# Nanobody mutations against a HEAT repeat protein

Target, a HEAT repeat protein from Actinomycetes (possibly one domain of it): MSATPPDEHEQRAAVRRADSPDWSVRAAAGRQLAAAERLDEVAEVLGRLLLDPLDTAVTQETAVALLARKDTAGLRLVLLARSRAVETWTADEISAELYGDPDWLTPDGADRMTRQLRDLAAQDDDAGVRDEARRVLARLGISR

Starting nanobody, numbered sequentially along the chain: EVQLVESGGGLVQAGGSLRLSCVASGIVVDFKILAWYRQPPGNERDWVATILLDRSNSADSVKGRFTVSRDNAKNTLYLQMNSLEPEDTATYYCWDGSNRIWGQGTLVTVSS

The predicted pose of the binder on its target:
């Protein structure tokens, strides 16, 4: 409950800010767009921000905001970006947010994360998403 | 076969301390979601604390009094319980969230 969804005008402005040369402006756009009601409308922009070529702070803040949604759609975008990360520092930052999520440290949060990962591993159309979901489960020793 | 065996329970006076141990066999406790739960007499099991890697969290009712920790070399999970209260009386269970396996439990009785 930490973010209010942007309206259509705010969403379009945030999409423009996602192309700013200033990393802090791009990171703020990531936080705002991650709160969108219809995440599919901004998924491509969020993917670029997760894979930001210039600053892992943009990657970090976008991933944190997507995971803070606590839904499968946000988790999926983070896993998709992890599957596509080319640079080691980008991949490591995304992994750090996946394993560092505080929800792993509560019963309800851990159960939700596990359920969402199992669903993505079994049913997502994208092979990269399925593979990354399986990798997280395997790393934590959780059977599929 | 995975087994979790708790020990360290007993009778203690209010204000006292106990340290519970949970020895795992058949698995490695490193990089797993491990937890302590407790079941007071006549009640359902309640979550006490969880540990993952070097991070932990605990229920509000025990925060500041109970500390969960892990020794990967000994394949053991610990629960340090300080400032014990009669309301802490329960059977304490080790839980492997990764394999969804419970230990057998160890009884802690806190007398007033």
């Amino acid at each position: 409950m930490s973010a209010t969804p942007p309206d259509e005008h705010e969403q379009r402005a945030a999409v423009r800010r996602a192309d700013s040369p200033d990393w802090s402006v791009r990171a703020a756009a990531g936080r705002q767009l991650a709160a969108a009601e219809r995440l599919d409308e901004v998924a491509e922009v969020l993917g670029r921000l997760l894979l930001d070529p210039l600053d892992t702070a943009v990657t970090q803040e976008t991933a944190v905001a997507l995971l803070a949604r606590k839904d499968t759609a946000g988790l999926r975008l983070v896993l998709l970006a992890r599957s596509r990360a080319v640079e080691t520092w980008t991949a490591d930052e995304i992994s750090a947010e996946l394993y560092g999520d505080p929800d792993w440290l509560t019963p309800d949060g851990a159960d939700r994360m596990t359920r969402q990962l199992r669903d993505l591993a079994a049913q997502d159309d994208d092979a990269g998403v399925r593979d990354e979901a399986r990798r997280v489960l395997a790393r934590l020793g959780i059977s599929r | 076969e995975v087994q979790l065996v708790e020990s360290g329970g007993g009778l203690v006076q209010a204000g006292g301390s106990l340290r519970l141990s949970c020895v795992a066999s058949g698995i490695v406790v490193d990089f797993k979601i491990l937890a302590w739960y407790r079941q007071p007499p006549g009640n359902e099991r309640d979550w006490v604390a969880t540990i993952l890697l070097d991070r932990s969290n605990s229920a509000d009712s025990v925060k500041g009094r109970f500390t969960v920790s892990r020794d990967n070399a000994k394949n053991t999970l610990y629960l340090q319980m300080n400032s014990l209260e009669p309301e802490d009386t329960a059977t304490y269970y080790c839980w492997d969230g990764s394999n969804r396996i419970w230990g057998q439990g160890t009884l802690v009785t806190v007398s007033s």

Every structure and binding outcome here was computed, and none was measured.

## I33T/R55K/S56G

In silico, this candidate's affinity fell far below that of the template, the best design so far and initially the starting nanobody. No reliable complex emerged. In the template, Ile33 in CDR1 lay against target Trp104 and Ile142, while in CDR2, Arg55 met target Gly100 and Leu105, and Ser56 grazed Leu105. Shrinking all three may have removed too much contact surface.

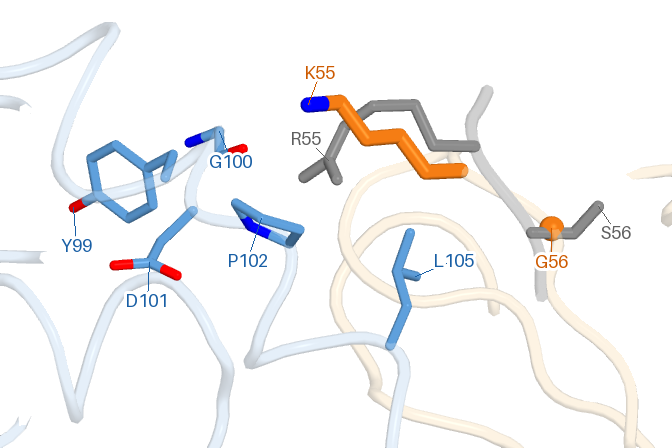
R55K/S56G overlaid on the template's pose near target Gly100 and Leu105, with old side chains gray, new ones orange and target residues blue. In every panel, a dashed line is a polar contact in that particular model; the text counts only contacts that most of the models share.

## F31L/N57K/G97H

The model said F31L/N57K/G97H strengthened the interface, and it became the template. Leu31 kept the phenylalanine's contact with target Arg139, and Lys57 reached target Thr106 as well as Leu105. In CDR3, where Gly97 had no steady contact, histidine settled against target Ala110 and Asp111 and hydrogen-bonded to Thr114. Engaging this helix plausibly helped, although the mutations were not separated.

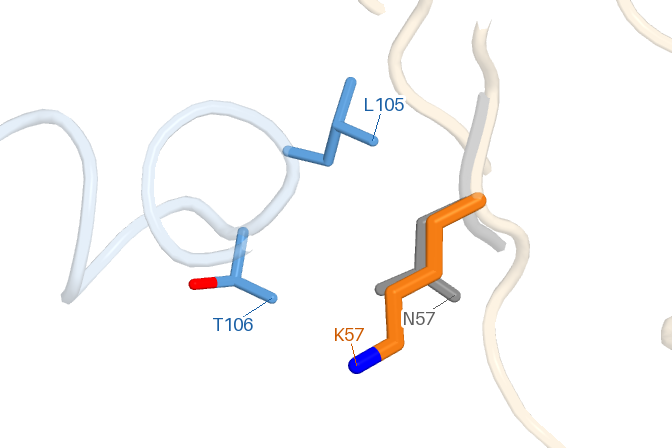
N57K beside target Leu105 and Thr106.

## L31Y/I33N/R55G

This candidate was predicted to bind far less tightly than the template and had no dependable pose. Tyrosine added bulk beside target Arg139, and asparagine put a polar group where Ile33 had met target Trp104. Glycine removed the Arg55 side chain, which by now also hydrogen-bonded to the backbone of target Tyr99. Any of these could have contributed.

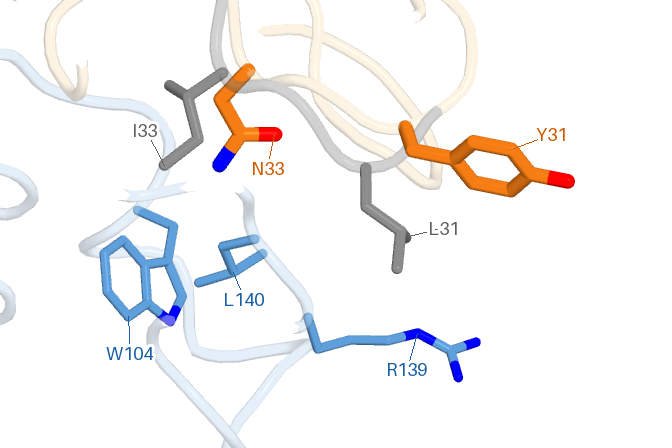
L31Y/I33N overlaid on the template's pose near target Trp104, Arg139 and Leu140.

## I51A/S98D

The affinity of I51A/S98D was estimated to be lower than the template's. Binder position 51 only brushed target Leu105 either way. Asp98 gained a salt bridge to target Arg118 and hydrogen-bonded to Ser143, but gave up the serine's bond to the Leu140 backbone and its contact with Gly141. That trade may have been unfavorable, or Ile51 may have supported the nanobody's fold.

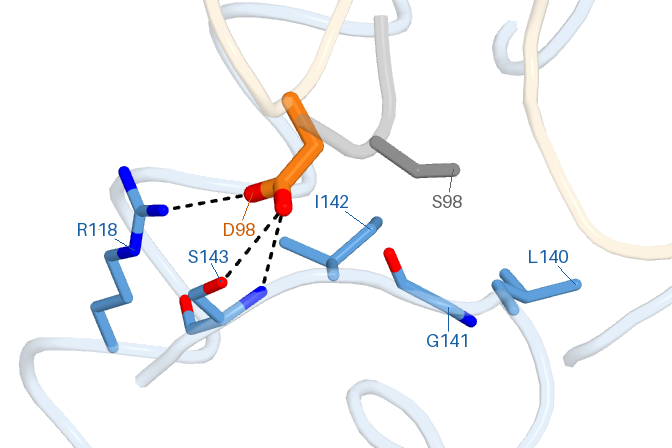
S98D among target Arg118, Leu140, Gly141 and Ser143.

## T50V/R55A

Introducing T50V/R55A gave much looser predicted binding, and the complex could not be modelled with confidence. Valine kept the shape of Thr50, which rested on target Leu105, but lacked its hydroxyl. Alanine offered neither the reach of Arg55 nor its hydrogen bond to target Tyr99, making it the likelier cause.

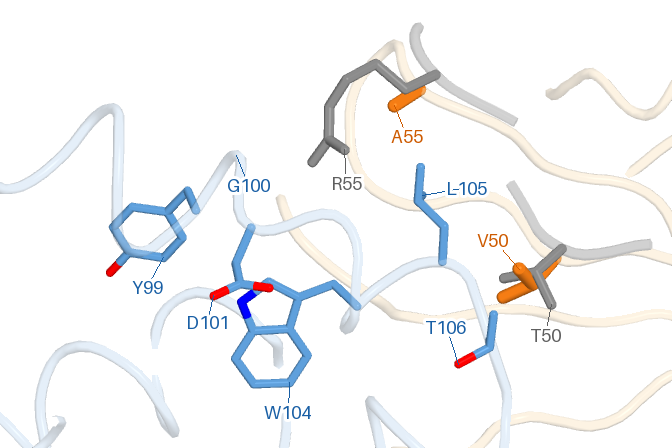
T50V/R55A near target Tyr99, Gly100 and Leu105.

## L31G/L52N

Computed affinity declined with L31G/L52N. Gly31 only skimmed target Arg139 and Leu140. In CDR2, Asn52 stayed against target Trp104 and bonded to the Tyr99 backbone, while binder Arg55 lost that bond and its contacts with target Gly100 and Leu105. The new polar side chain may have displaced a more useful neighbor.

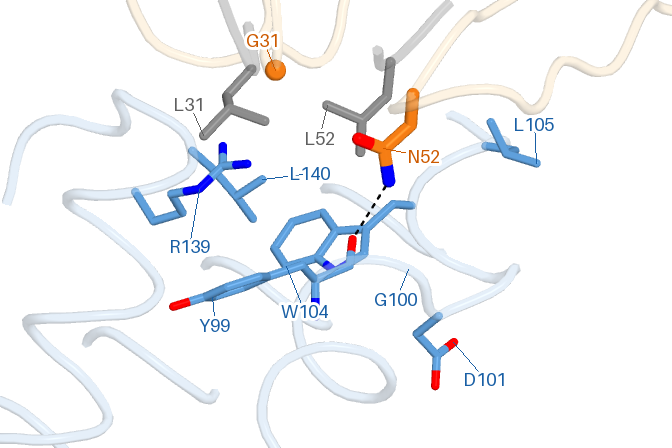
L31G/L52N near target Tyr99, Trp104, Arg139 and Leu140.

## L53F/N99K

According to the model, L53F/N99K strengthened the interface, so it became the template. Leu53 had made no steady contact, whereas the larger phenylalanine reached target Leu140. Binder position 99 stayed peripheral, just grazing target Gly141. The added nonpolar contact was the likeliest benefit, and the gain came even though Arg55 lost its bond to target Tyr99.

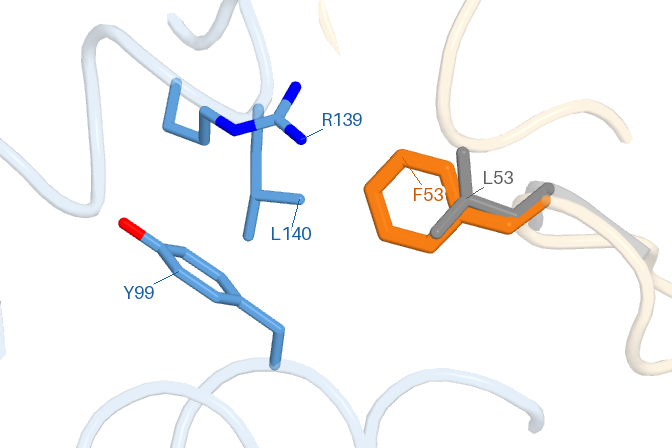
L53F near target Tyr99, Arg139 and Leu140.

## D30G/R100E

D30G/R100E was predicted to bind more tightly than the template and replaced it. Binder Arg100 had formed a salt bridge with target Asp111 but also sat near the like charge of target Arg118. Glutamate lost both interactions and only lightly touched Arg118, so relief of repulsion may have mattered. Gly30 brushed target Gly141, where aspartate had had no steady contact, and Arg55 regained its bond to target Tyr99.

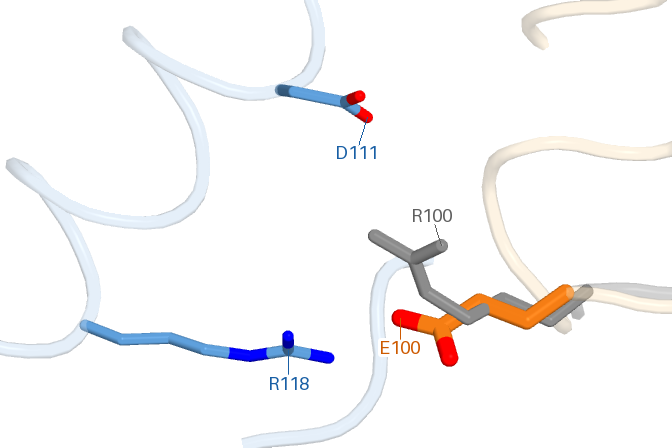
R100E near target Asp111 and Arg118.

## I33V/S56T/H97Q

Estimated affinity for I33V/S56T/H97Q was far below the template's, with no trustworthy pose. Valine shortened the side chain facing target Trp104, and threonine added a branch at marginal position 56. Glutamine could still form hydrogen bonds but lacked the ring of His97, which had fitted against target Ala110, Asp111 and Ile142. Even conservative changes may have spoiled the fit when combined.

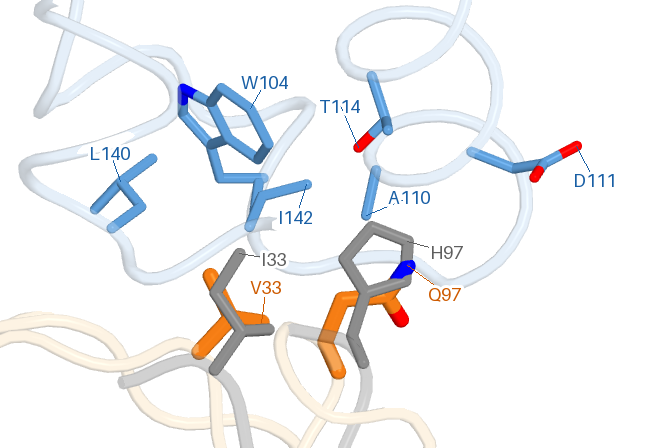
I33V/H97Q near target Trp104, Ala110, Asp111 and Thr114.

## I33F/S56T/K57L

With I33F/S56T/K57L, the prediction was looser binding. Phe33 kept target Trp104 and added Ala110, and Thr56 grazed target Leu105 as serine had. Leu57 held Leu105 but lost Thr106. Binder Lys32 and Thr50 gained hydrogen bonds to the backbones of target Arg139 and Leu105, respectively. These gains did not compensate, perhaps because the ring fitted awkwardly or the lysine's reach mattered.

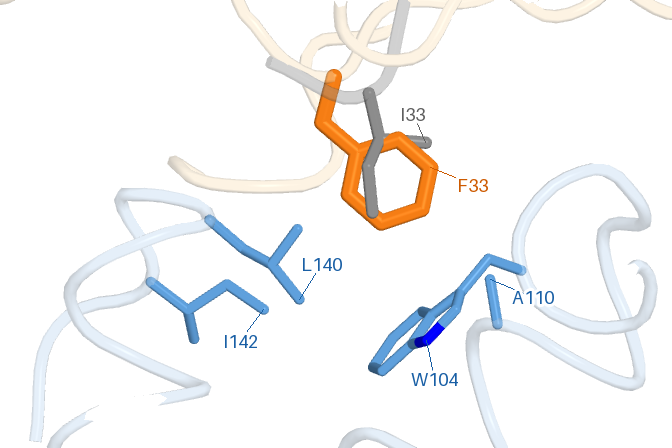
I33F beside target Trp104 and Ala110.

## L52G/F53L

Modelled affinity dropped sharply with L52G/F53L. Leu52 had touched target Trp104 and Leu140, but glycine only brushed Leu105. Leu53 kept target Leu140 while losing the ring's contact with Arg139, and Arg55 lost its bond to target Tyr99. Since earlier templates had tolerated Leu53, the hydrophobic gap at position 52 was probably the greater cost.

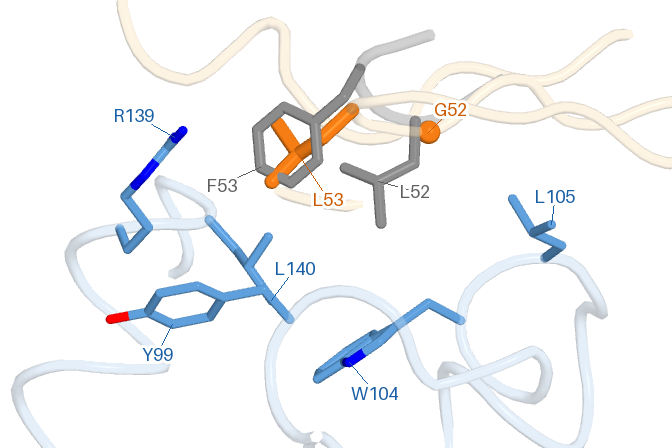
L52G/F53L near target Trp104, Leu105, Arg139 and Leu140.

## L52W/R55Y

The model indicated that L52W/R55Y greatly weakened the interface, and it could not place the nanobody reliably. Tryptophan may have been too bulky for the space Leu52 filled beside target Trp104 and Leu140. Tyrosine also replaced the flexible, charged Arg55 with a rigid ring near target Tyr99 and Gly100, so size at position 52 could not be blamed alone.

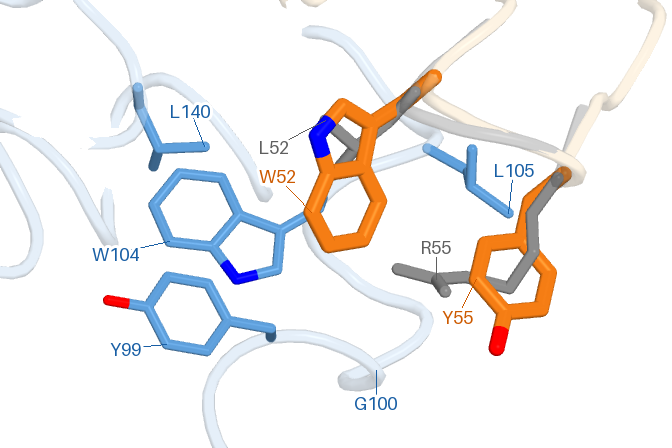
L52W/R55Y near target Tyr99, Gly100, Trp104 and Leu140.

## F53H/H97R

This candidate was expected to bind less tightly than the template. The more polar His53 lost steady contact with target Arg139 and Leu140. Arg97 kept target Ala110 and formed a salt bridge with Asp111, but lost Ile142 and the hydrogen bond to Thr114. Binder Ser98 also let go of the target Leu140 backbone. Charge pairing apparently could not make up for these losses.

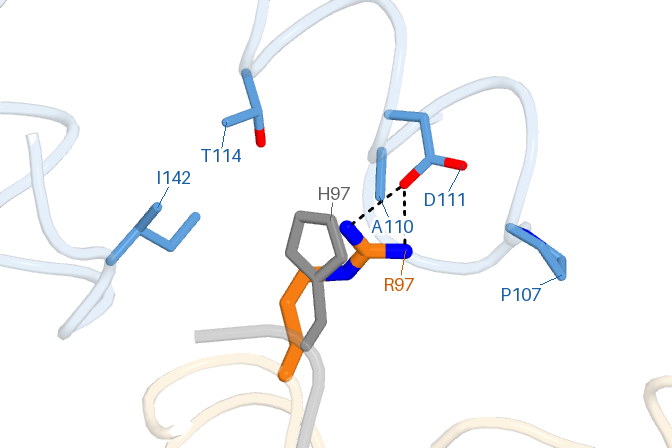
H97R among target Ala110, Asp111, Thr114 and Ile142.

## R55G/S56Y

The estimate for R55G/S56Y was much lower affinity than the template's, without a credible pose. Glycine removed the side chain that had spanned target Tyr99, Gly100 and Leu105. A large ring at position 56, where serine had scarcely reached Leu105, offered no rescue and may have added strain.

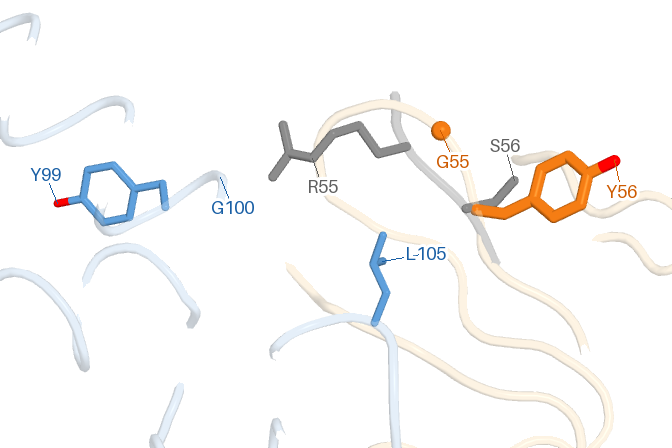
R55G/S56Y overlaid on the template's pose near target Tyr99, Gly100 and Leu105.

## G30D/E100D

Introducing G30D/E100D loosened predicted binding considerably. Asp30 pressed against target Gly141, while the shorter Asp100 lost the glutamate's light touch on target Arg118. Binder Lys99 gained a hydrogen bond to the Gly141 backbone, and Leu52 lost target Leu140. These modest shifts did not explain so large a decline, especially as earlier templates had carried Asp30.

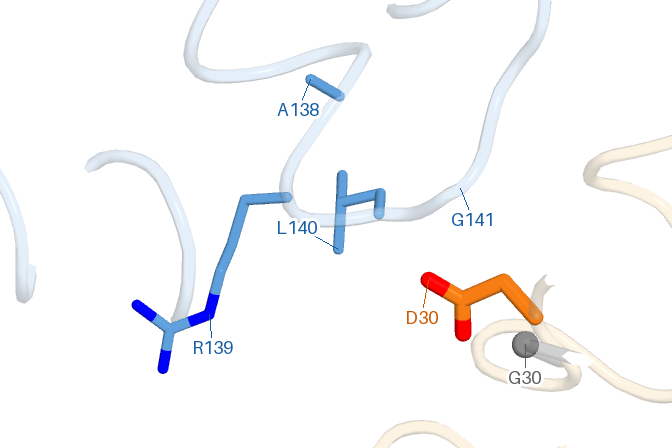
G30D near target Arg139, Leu140 and Gly141.

## G30T/K32Y

In silico, G30T/K32Y was on par with the template, which was retained. Thr30 made no steady contact. Tyr32 removed the lysine's like-charge approach to target Arg139, kept Leu140 and added Gly141. The repulsion may have been weak, or the two mutations may have offset each other.

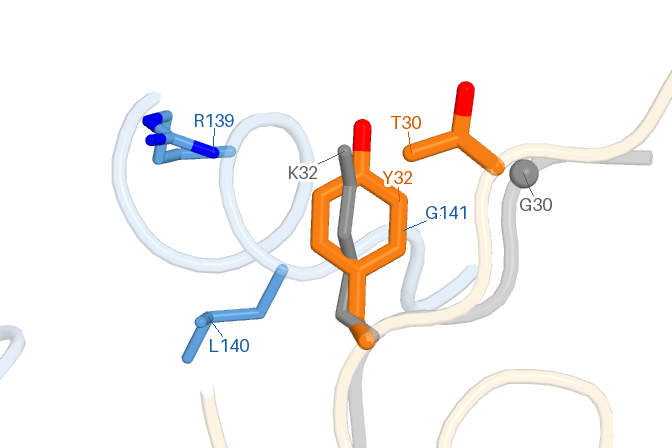
G30T/K32Y near target Arg139, Leu140 and Gly141.

## F53I/K57L/S98D

The model pointed to a much weaker interface for F53I/K57L/S98D and left the binding arrangement uncertain. Isoleucine removed the ring beside target Arg139 and Leu140, leucine shortened the reach toward target Thr106, and aspartate replaced the serine bonded to the Leu140 backbone. K57L and S98D had each appeared in weaker candidates, so their costs may have accumulated.

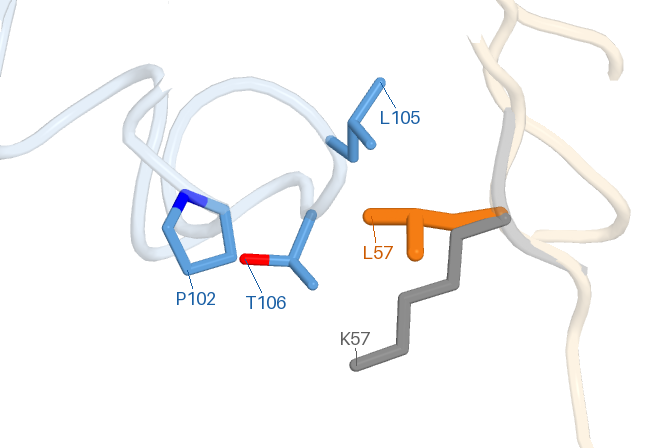
K57L overlaid on the template's pose near target Leu105 and Thr106.

## S56M/H97V

S56M/H97V was predicted to bind far less tightly than the template, and no convincing complex formed. Valine could not reproduce the histidine's hydrogen bond to target Thr114, and methionine added bulk near target Leu105. The starting nanobody had docked with Gly97, so losing histidine was probably not the whole explanation. Valine's branching or the methionine may also have interfered.

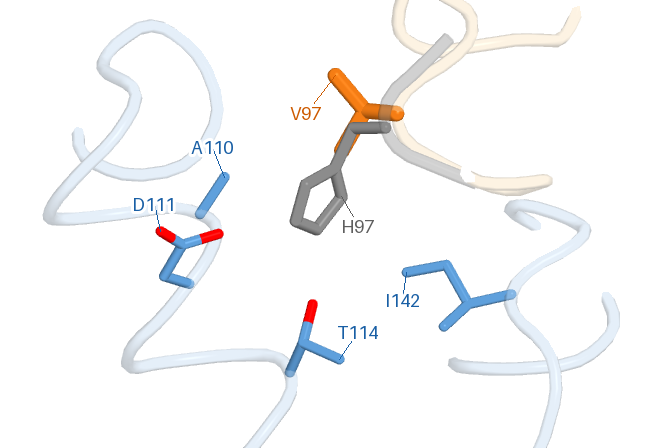
H97V near target Ala110, Asp111, Thr114 and Ile142.

## The final design

The best design was the template established by D30G/R100E: EVQLVESGGGLVQAGGSLRLSCVASGIVVGLKILAWYRQPPGNERDWVATILFDRSKSADSVKGRFTVSRDNAKNTLYLQMNSLEPEDTATYYCWDHSKEIWGQGTLVTVSS

It carried D30G/F31L/L53F/N57K/G97H/N99K/R100E, had a confidently modelled interface, and was predicted to bind far more tightly than the starting nanobody.

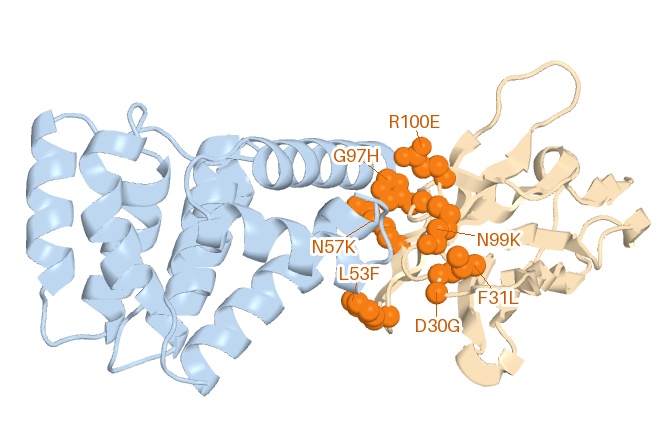
The final complex, with the target pale blue, the binder pale orange and side chains that differ from the start as orange spheres.

## What the predictions favored against this target

No mutation was tried alone, so each preference was an inference from combinations.

The predictions favored nonpolar cover for target Trp104 and Leu140: medium aliphatic side chains at binder Ile33 and Leu52, and a phenylalanine ring at 53 that also reached target Arg139. Binder Thr50 and the long Lys57 met target Leu105, with Lys57 extending to Thr106, while framework Trp47 rested on target Pro107. Arg55 had the most consistent support, as every candidate replacing it lost a reliable pose. Its length and hydrogen-bond donors suited the exposed backbone around target Tyr99 and Gly100.

In CDR3, the predictions favored histidine at 97, fitting against target Ala110, Asp111 and Ile142 while bonding to Thr114, and a small hydroxyl side chain at 98 for the target Leu140 backbone. Glutamate at binder position 100, near target Arg118, fared better than arginine or aspartate, though always together with Gly30. Positions 30 and 32 showed some latitude, accepting threonine and tyrosine as a pair.

The predictions argued against replacing Arg55, shrinking or enlarging Ile33 and Leu52, and putting polar groups in the hydrophobic patch. They also discouraged trading a close, hydrogen-bonded fit for a salt bridge, since the candidates that did so at binder positions 97 and 98 were both predicted to bind more weakly.